A tryptophan on a short helix stood at the heart of the site on the target, a DUF5071 domain-containing protein from Bacillaceae. Around it lay a loop bearing a second tryptophan, a helix mixing nonpolar and acidic side chains, and the start of the chain.

Target sequence: MPLLPSLLEWIQDMNWPISEEVAELLLTFPKEIVPLIKDVLATNDDVWKYWCLEILVKRLPKELRKEFKVDLIRLVERSTADEKLEELDEIAYEILQMT

Starting design, a 94-residue minibinder: SLKERLYTPFKELLEEFVKSIENNEEEVTRKIFKVMKRMVEFLIEQTKNSPNFDPKEYKKLMKKLDFIYEIEPYIDDPEVLKKLIDKIEEIFGQ

Folding the sequences together gives this model.
């Protein structure tokens, strides 16, 4: 489904007011966006990573949030200096504490 | 460009909008419609503020927005929307 990667790129470029509507549309396909979010987490765009965690991963069903456990532990324990500047360790910790 | 980055997703949104109508996926239809509406509104603002204002592009966008307002009351009525698919594709495919 080529729409989903395109919508995820809008979150990367987002300074415009449709981010909530885009997030709600992406979350209609929660299984399909898991691998796409993992691809974002493998980039060096730390702002993009933060928004994917804040508006998508936090809102995923628990079973799908669990698929990020290794990624989140890495961010808590071994964030780079740039990732810490964008508070990726803090948001990863927050998500790990969610039930 | 910004315009190119927005028009590629708009074509993909239209394809998924029509599919969701055909498949009676009312929640998906509503959510795609909201994104399409906000996109058209954003493109209108970008066109109005462009140093090279294009009246033809502005007119096409206003036609899309007028049609959005015409179909919005029926967004939860898949039988009405199915009758409008050809018009939806005509208006939003420009």
């Amino acid at each position: 489904m080529p729409l989903l990667p395109s919508l995820l790129e809008w979150i990367q470029d987002m300074n415009w007011p449709i981010s909530e509507e885009v997030a709600e549309l992406l979350l209609t396909f929660p299984k399909e966006i898991v691998p796409l979010i993992k691809d974002v987490l493998a980039t060096n765009d730390d702002v993009w990573k933060y928004w994917c965690l804040e508006i998508l991963v936090k809102r995923l069903p628990k079973e799908l949030r669990k698929e990020f456990k290794v990624d989140l532990i890495r961010l808590v324990e071994r964030s780079t200096a740039d990732e810490k500047l964008e508070e990726l360790d803090e948001i990863a910790y927050e998500i790990l504490q969610m039930t | 460009s910004l315009k190119e980055r927005l028009y590629t997703p708009f074509k993909e949104l239209l394809e998924e909008f029509v599919k969701s109508i055909e498949n009676n996926e009312e929640e998906v239809t509503r959510k795609i419609f909201k994104v399409m509406k906000r996109m058209v509104e954003f493109l209108i603002e970008q066109t109005k503020n462009s140093p090279n204002f294009d009246p033809k592009e502005y007119k096409k966008l206003m036609k899309k927005l007028d049609f959005i307002y015409e179909i919005e009351p029926y967004i939860d009525d898949p039988e009405v929307l199915k009758k409008l698919i050809d018009k939806i594709e005509e208006i939003f495919g420009q």

All structures and effects on binding described here were predicted by computation, not measured.

The binder began with two helices on the target. On the first, L6 and P9 met target W10, while E12, L13 and E16 gathered around target L3. The second ran from V28, against target F29, to F42, against target W16.

## Round 1: E16D

E16D made the modelled interaction weaker than in the starting design. The binder's glutamate had rested against target M1 and L3; with aspartate, the complex could not be placed reliably. Aspartate keeps the charge but is one carbon shorter, so reach may have mattered.

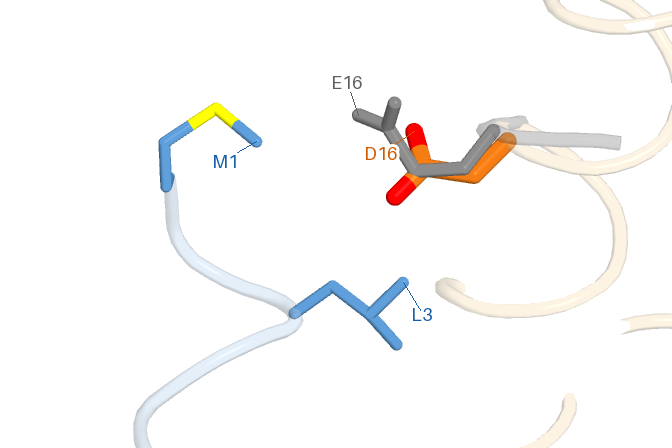
E16D beside target M1 and L3, with the old side chain gray, the new one orange and target residues blue. Dashes in these pictures mark polar contacts in a single prediction; the discussion ignores those that don't recur across predictions.

## Round 2: F42Y and E90K

Together, F42Y and E90K left the modelled interaction about the same. The tyrosine kept phenylalanine's contact with target W16 and also reached P17. Binder position 90, on the fourth helix, had no lasting contact with the target in either form.

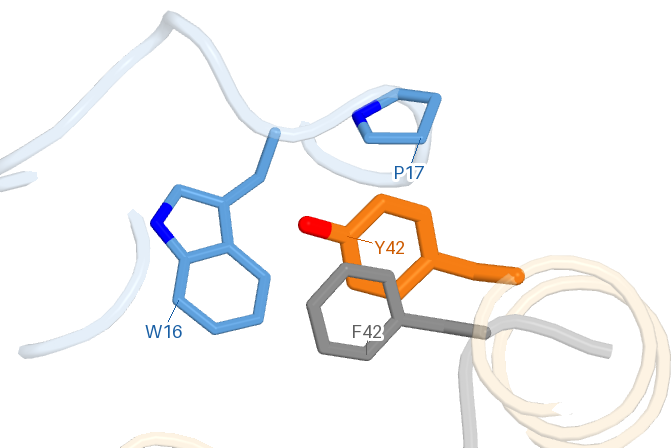
F42Y with target W16 and P17.

## Round 3: F42Y

F42Y alone was neither favored nor disfavored by the calculation. Its ring again touched target W16 and P17, and the result suggested that E90K had masked nothing. The starting design remained the running best.

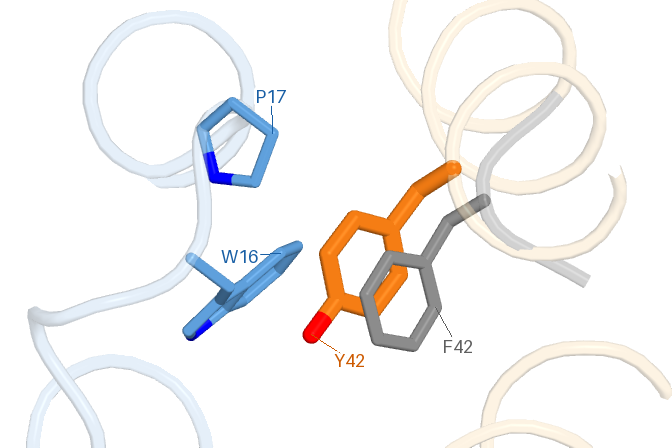
F42Y near target W16 and P17.

## Round 4: V35A and M39I

With V35A and M39I, both on the second helix, the modelled interaction got stronger, and the pair was carried forward. Valine had touched target W10, E21, V22 and L25, whereas alanine only grazed I18 and E21. At binder position 39, methionine's contact with target W10 gave way to isoleucine's with I18.

Elsewhere, binder L2, R5 and L6 gained target P17, W10 and I18, respectively. Binder L6 left target W16, and binder R38 lost its salt bridge to target E21. The helices may have settled more snugly, but this round could not assign credit to either change.

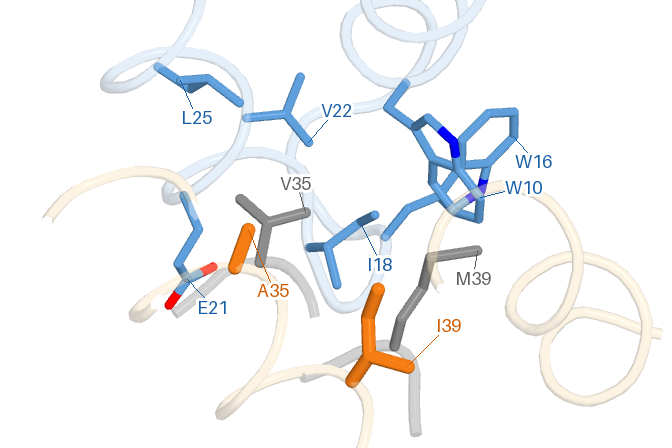
V35A and M39I among target W10, W16, I18, E21, V22 and L25.

## Round 5: R5Y

R5Y was strongly disfavored by the calculation. The first-helix arginine had lain against target W10, and tyrosine left the binder's placement uncertain. A flexible, positively charged side chain can sit well on a tryptophan ring, a fit that the stiffer tyrosine perhaps could not reproduce.

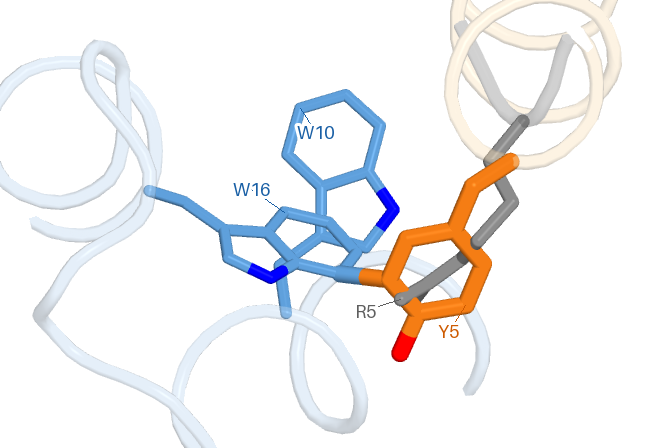
R5Y with target W10 and W16.

## Round 6: L6R

After L6R, the modelled interaction was much weaker. Leucine had covered target W10 and I18, but arginine merely brushed target D13. The binder shifted, and despite some new second-helix contacts, its L2 and R5 lost target P17 and W10. Burying a charge in this nonpolar patch was probably too costly.

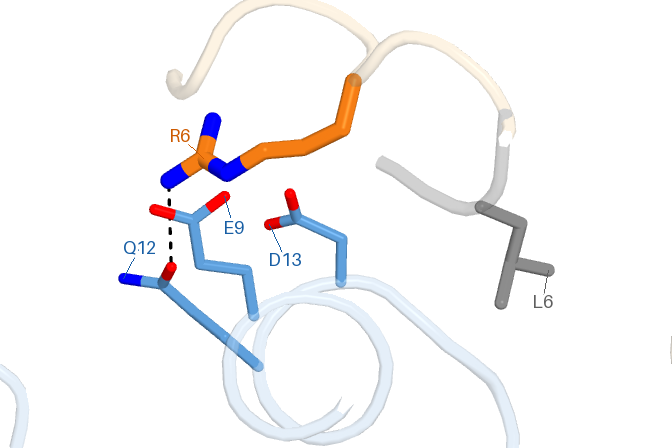
L6R near target E9, Q12 and D13, with the old binder laid onto the new pose.

## Round 7: F42Q

The calculation disfavored F42Q. Glutamine touched target P17, as phenylalanine did in the running best, and binder K34 gained a salt bridge to target E24. Proline stacks well against aromatic rings, so a polar amide was plausibly a poorer partner.

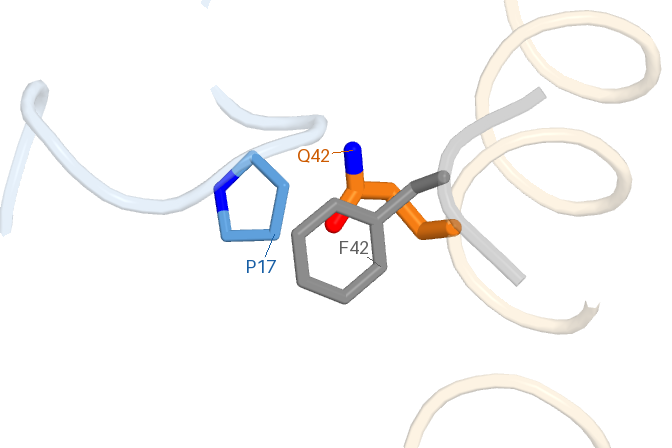
F42Q beside target P17.

## Round 8: F42I

F42I weakened the modelled interaction. Isoleucine still met target P17, but binder R5 and L6 lost target W10, while binder L6 and P9 picked up target W16. Nonpolar character alone apparently could not replace the flat ring.

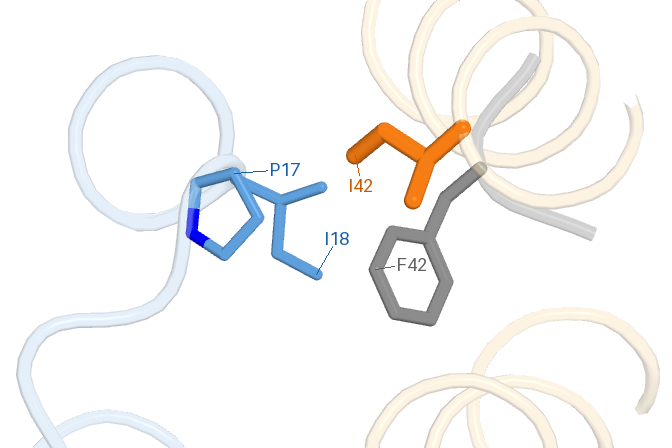
F42I with target P17 and I18.

## Round 9: F42Y

F42Y, now added to V35A and M39I, made the modelled interaction much stronger and joined the running best. The ring stayed on target P17, which binder L6 now reached too. So small a difference in contacts hardly explained the size of the gain. The same change had been neutral in round 3, so its value evidently depended on its neighbors.

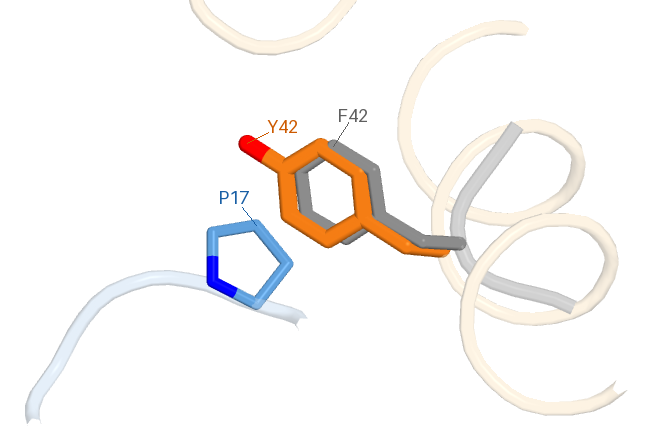
F42Y beside target P17.

## Round 10: R38W

R38W was heavily disfavored by the calculation. From the second helix, arginine had hydrogen-bonded to the backbone of target P17 and lain along P17, I18 and E21. Tryptophan gave no dependable model of the complex, probably because its bulky ring could not mimic that long reach and polar tip.

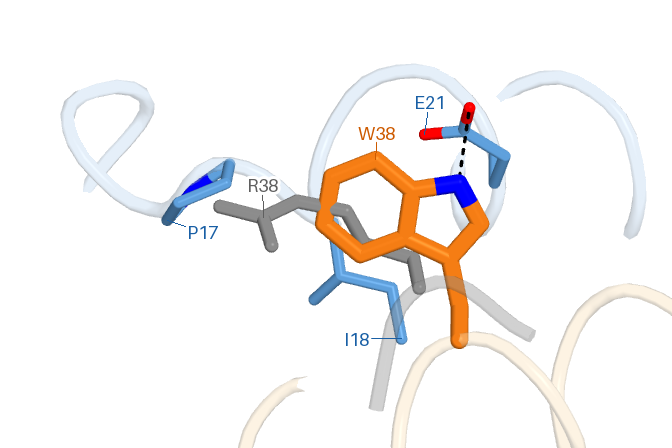
R38W among target P17, I18 and E21.

## Round 11: L2F and K31Q

L2F with K31Q made little difference to the modelled interaction, and neither was kept. Phenylalanine added target W10 to leucine's contacts with W16 and P17, while binder L6 lost target P17. Glutamine stayed against target E24, L25 and T28 without lysine's salt bridge to E24. That bridge looked dispensable, although the two changes could have offset each other.

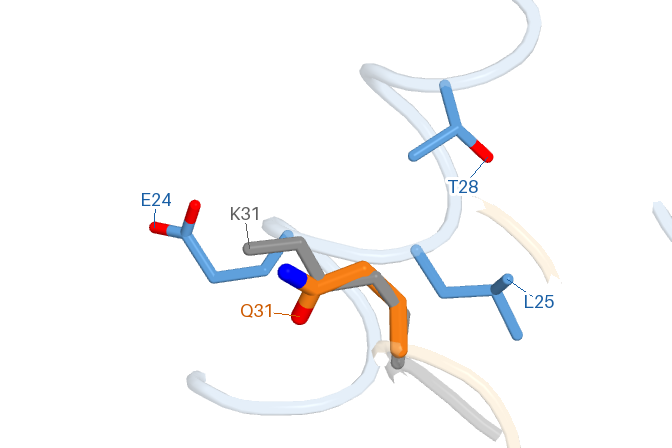
K31Q with target E24, L25 and T28.

## Round 12: A35V

The calculation strongly favored A35V, which restored the original valine and gave a new running best. Where alanine had scarcely reached the target, valine pressed against its I18, E21, V22 and L25, and binder L13 gained target L3. The two extra methyl groups probably filled a gap. In hindsight, this pointed to M39I as the useful change in round 4.

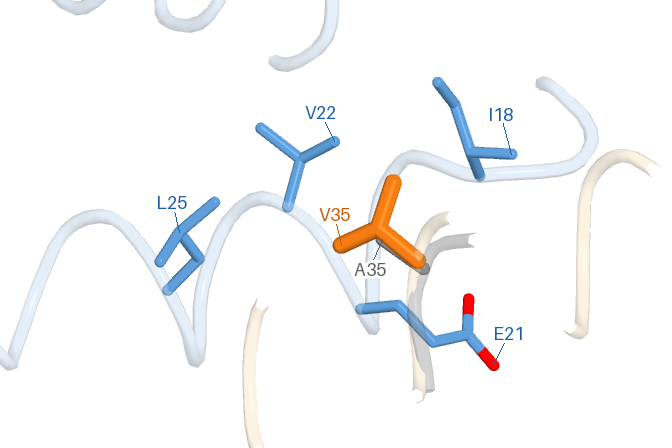
A35V among target I18, E21, V22 and L25.

## Round 13: E12R

With E12R, the modelled interaction became far weaker. The first-helix glutamate had leaned on target L3, whereas arginine only skimmed P2 and L3. A negative charge may have suited the target's nearby amino terminus better, though no salt bridge was seen to support this.

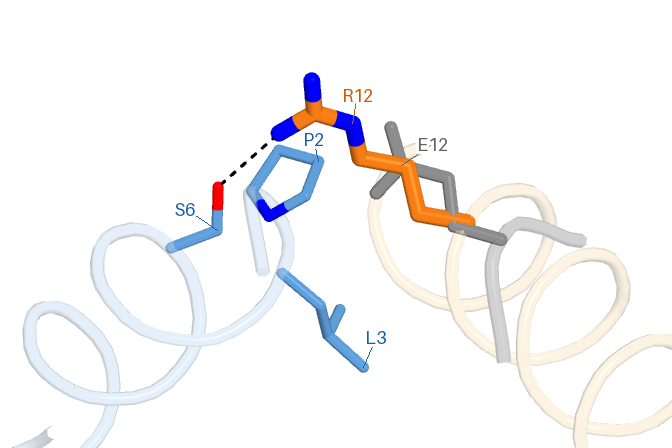
E12R near target P2, L3 and S6.

## Round 14: L2W and L13W

L2W and L13W together greatly weakened the modelled interaction. Binder W2 kept leucine's contacts with target W10, W16 and P17. Binder W13 left target L3 for L7, V22 and L25, and binder V35 lost target L25. The large ring at position 13 may have crowded the second helix, but neither change was tried alone.

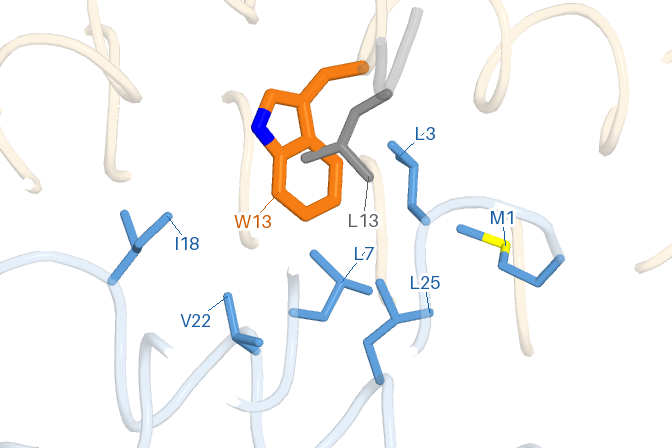
L13W among target M1, L3, L7, I18, V22 and L25.

## Round 15: K31R

K31R left the modelled interaction essentially unchanged and was not adopted. Arginine covered target E24, L25 and T28 as lysine had, without the salt bridge to E24. As in round 11, packing by a long side chain seemed to matter more than charge pairing.

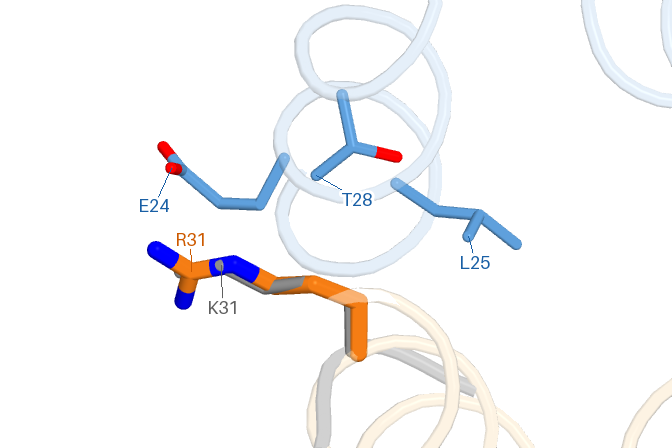
K31R beside target E24, L25 and T28.

## Round 16: V28Q

V28Q was sharply disfavored by the calculation. Glutamine kept valine's contact with target F29 and added a hydrogen bond to T28, and binder R38 regained its salt bridge. However, binder L2, E16 and V35 lost target W16, M1 and I18, respectively. The longer, polar side chain may have unsettled packing across the site.

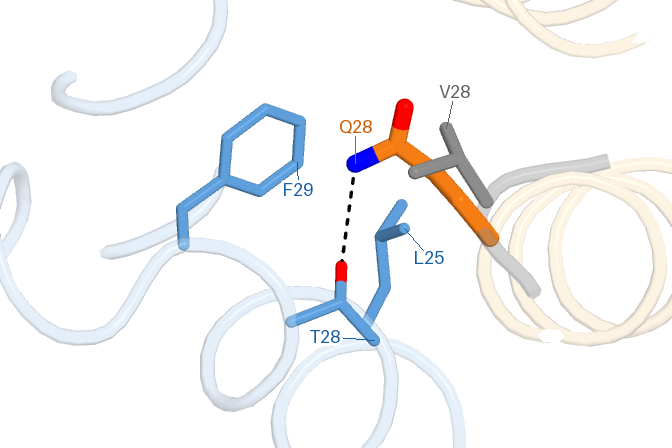
V28Q with target L25, T28 and F29.

## Round 17: L6F and L13R

Under L6F and L13R, the modelled interaction got much weaker. Binder L6 had touched target W10 and I18, and binder L13 target L3; the variant found no reliable placement. Extra bulk at one position, charge at the other, or both could have been responsible.

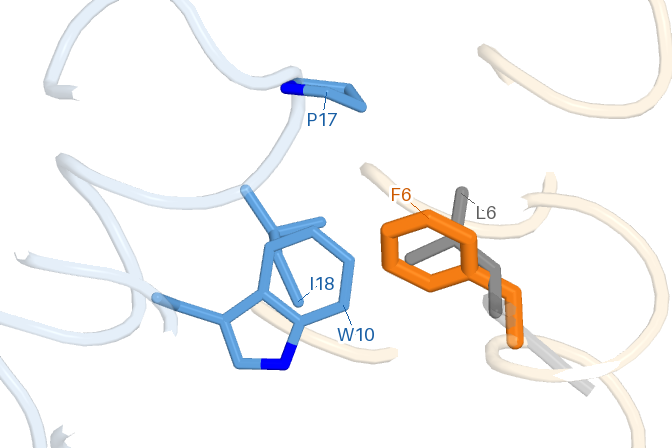
L6F near target W10, P17 and I18, with the variant laid onto the earlier design's pose.

## What the predictions favored

The best design overall came from round 12. It differed from the start only by M39I and F42Y, yet its modelled interaction was far stronger, and its interface was confidently predicted.

Final sequence: SLKERLYTPFKELLEEFVKSIENNEEEVTRKIFKVMKRIVEYLIEQTKNSPNFDPKEYKKLMKKLDFIYEIEPYIDDPEVLKKLIDKIEEIFGQ

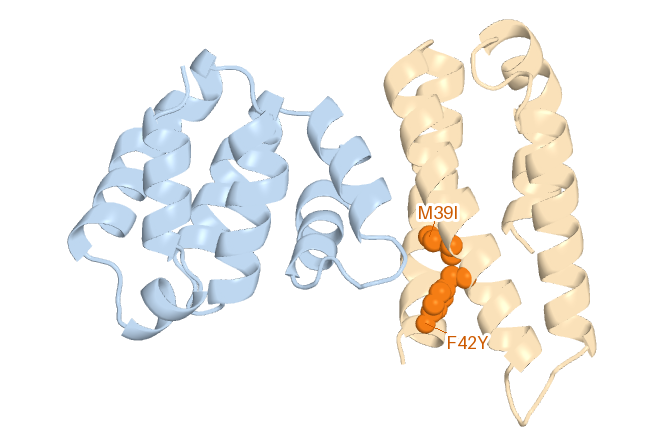
The final complex, with the target pale blue, the binder pale orange and the changed side chains I39 and Y42 as orange spheres.

On the binder's first helix, the predictions favored arginine at 5 and leucine at 6 against target W10, with a nonpolar residue at 2 over target W16 and P17. Around target L3, they favored glutamates at 12 and 16 flanking leucine at 13.

On the second helix, they favored valine at 28 against target F29, valine at 35 among target I18, V22 and L25, and isoleucine at 39 on target I18. Target P17 was best served by arginine at 38, bonded to its backbone, and by tyrosine at 42 once binder I39 was present. Binder position 31 tolerated other long polar side chains.

The changes to avoid, by these predictions, were charged or polar residues at binder positions 6 and 28, aromatic rings in place of the two arginines, a shortened glutamate at 16, a reversed charge at 12, and loss of the ring at 42. Bulk or charge at 13 was also suspect, though it was tried only alongside other changes.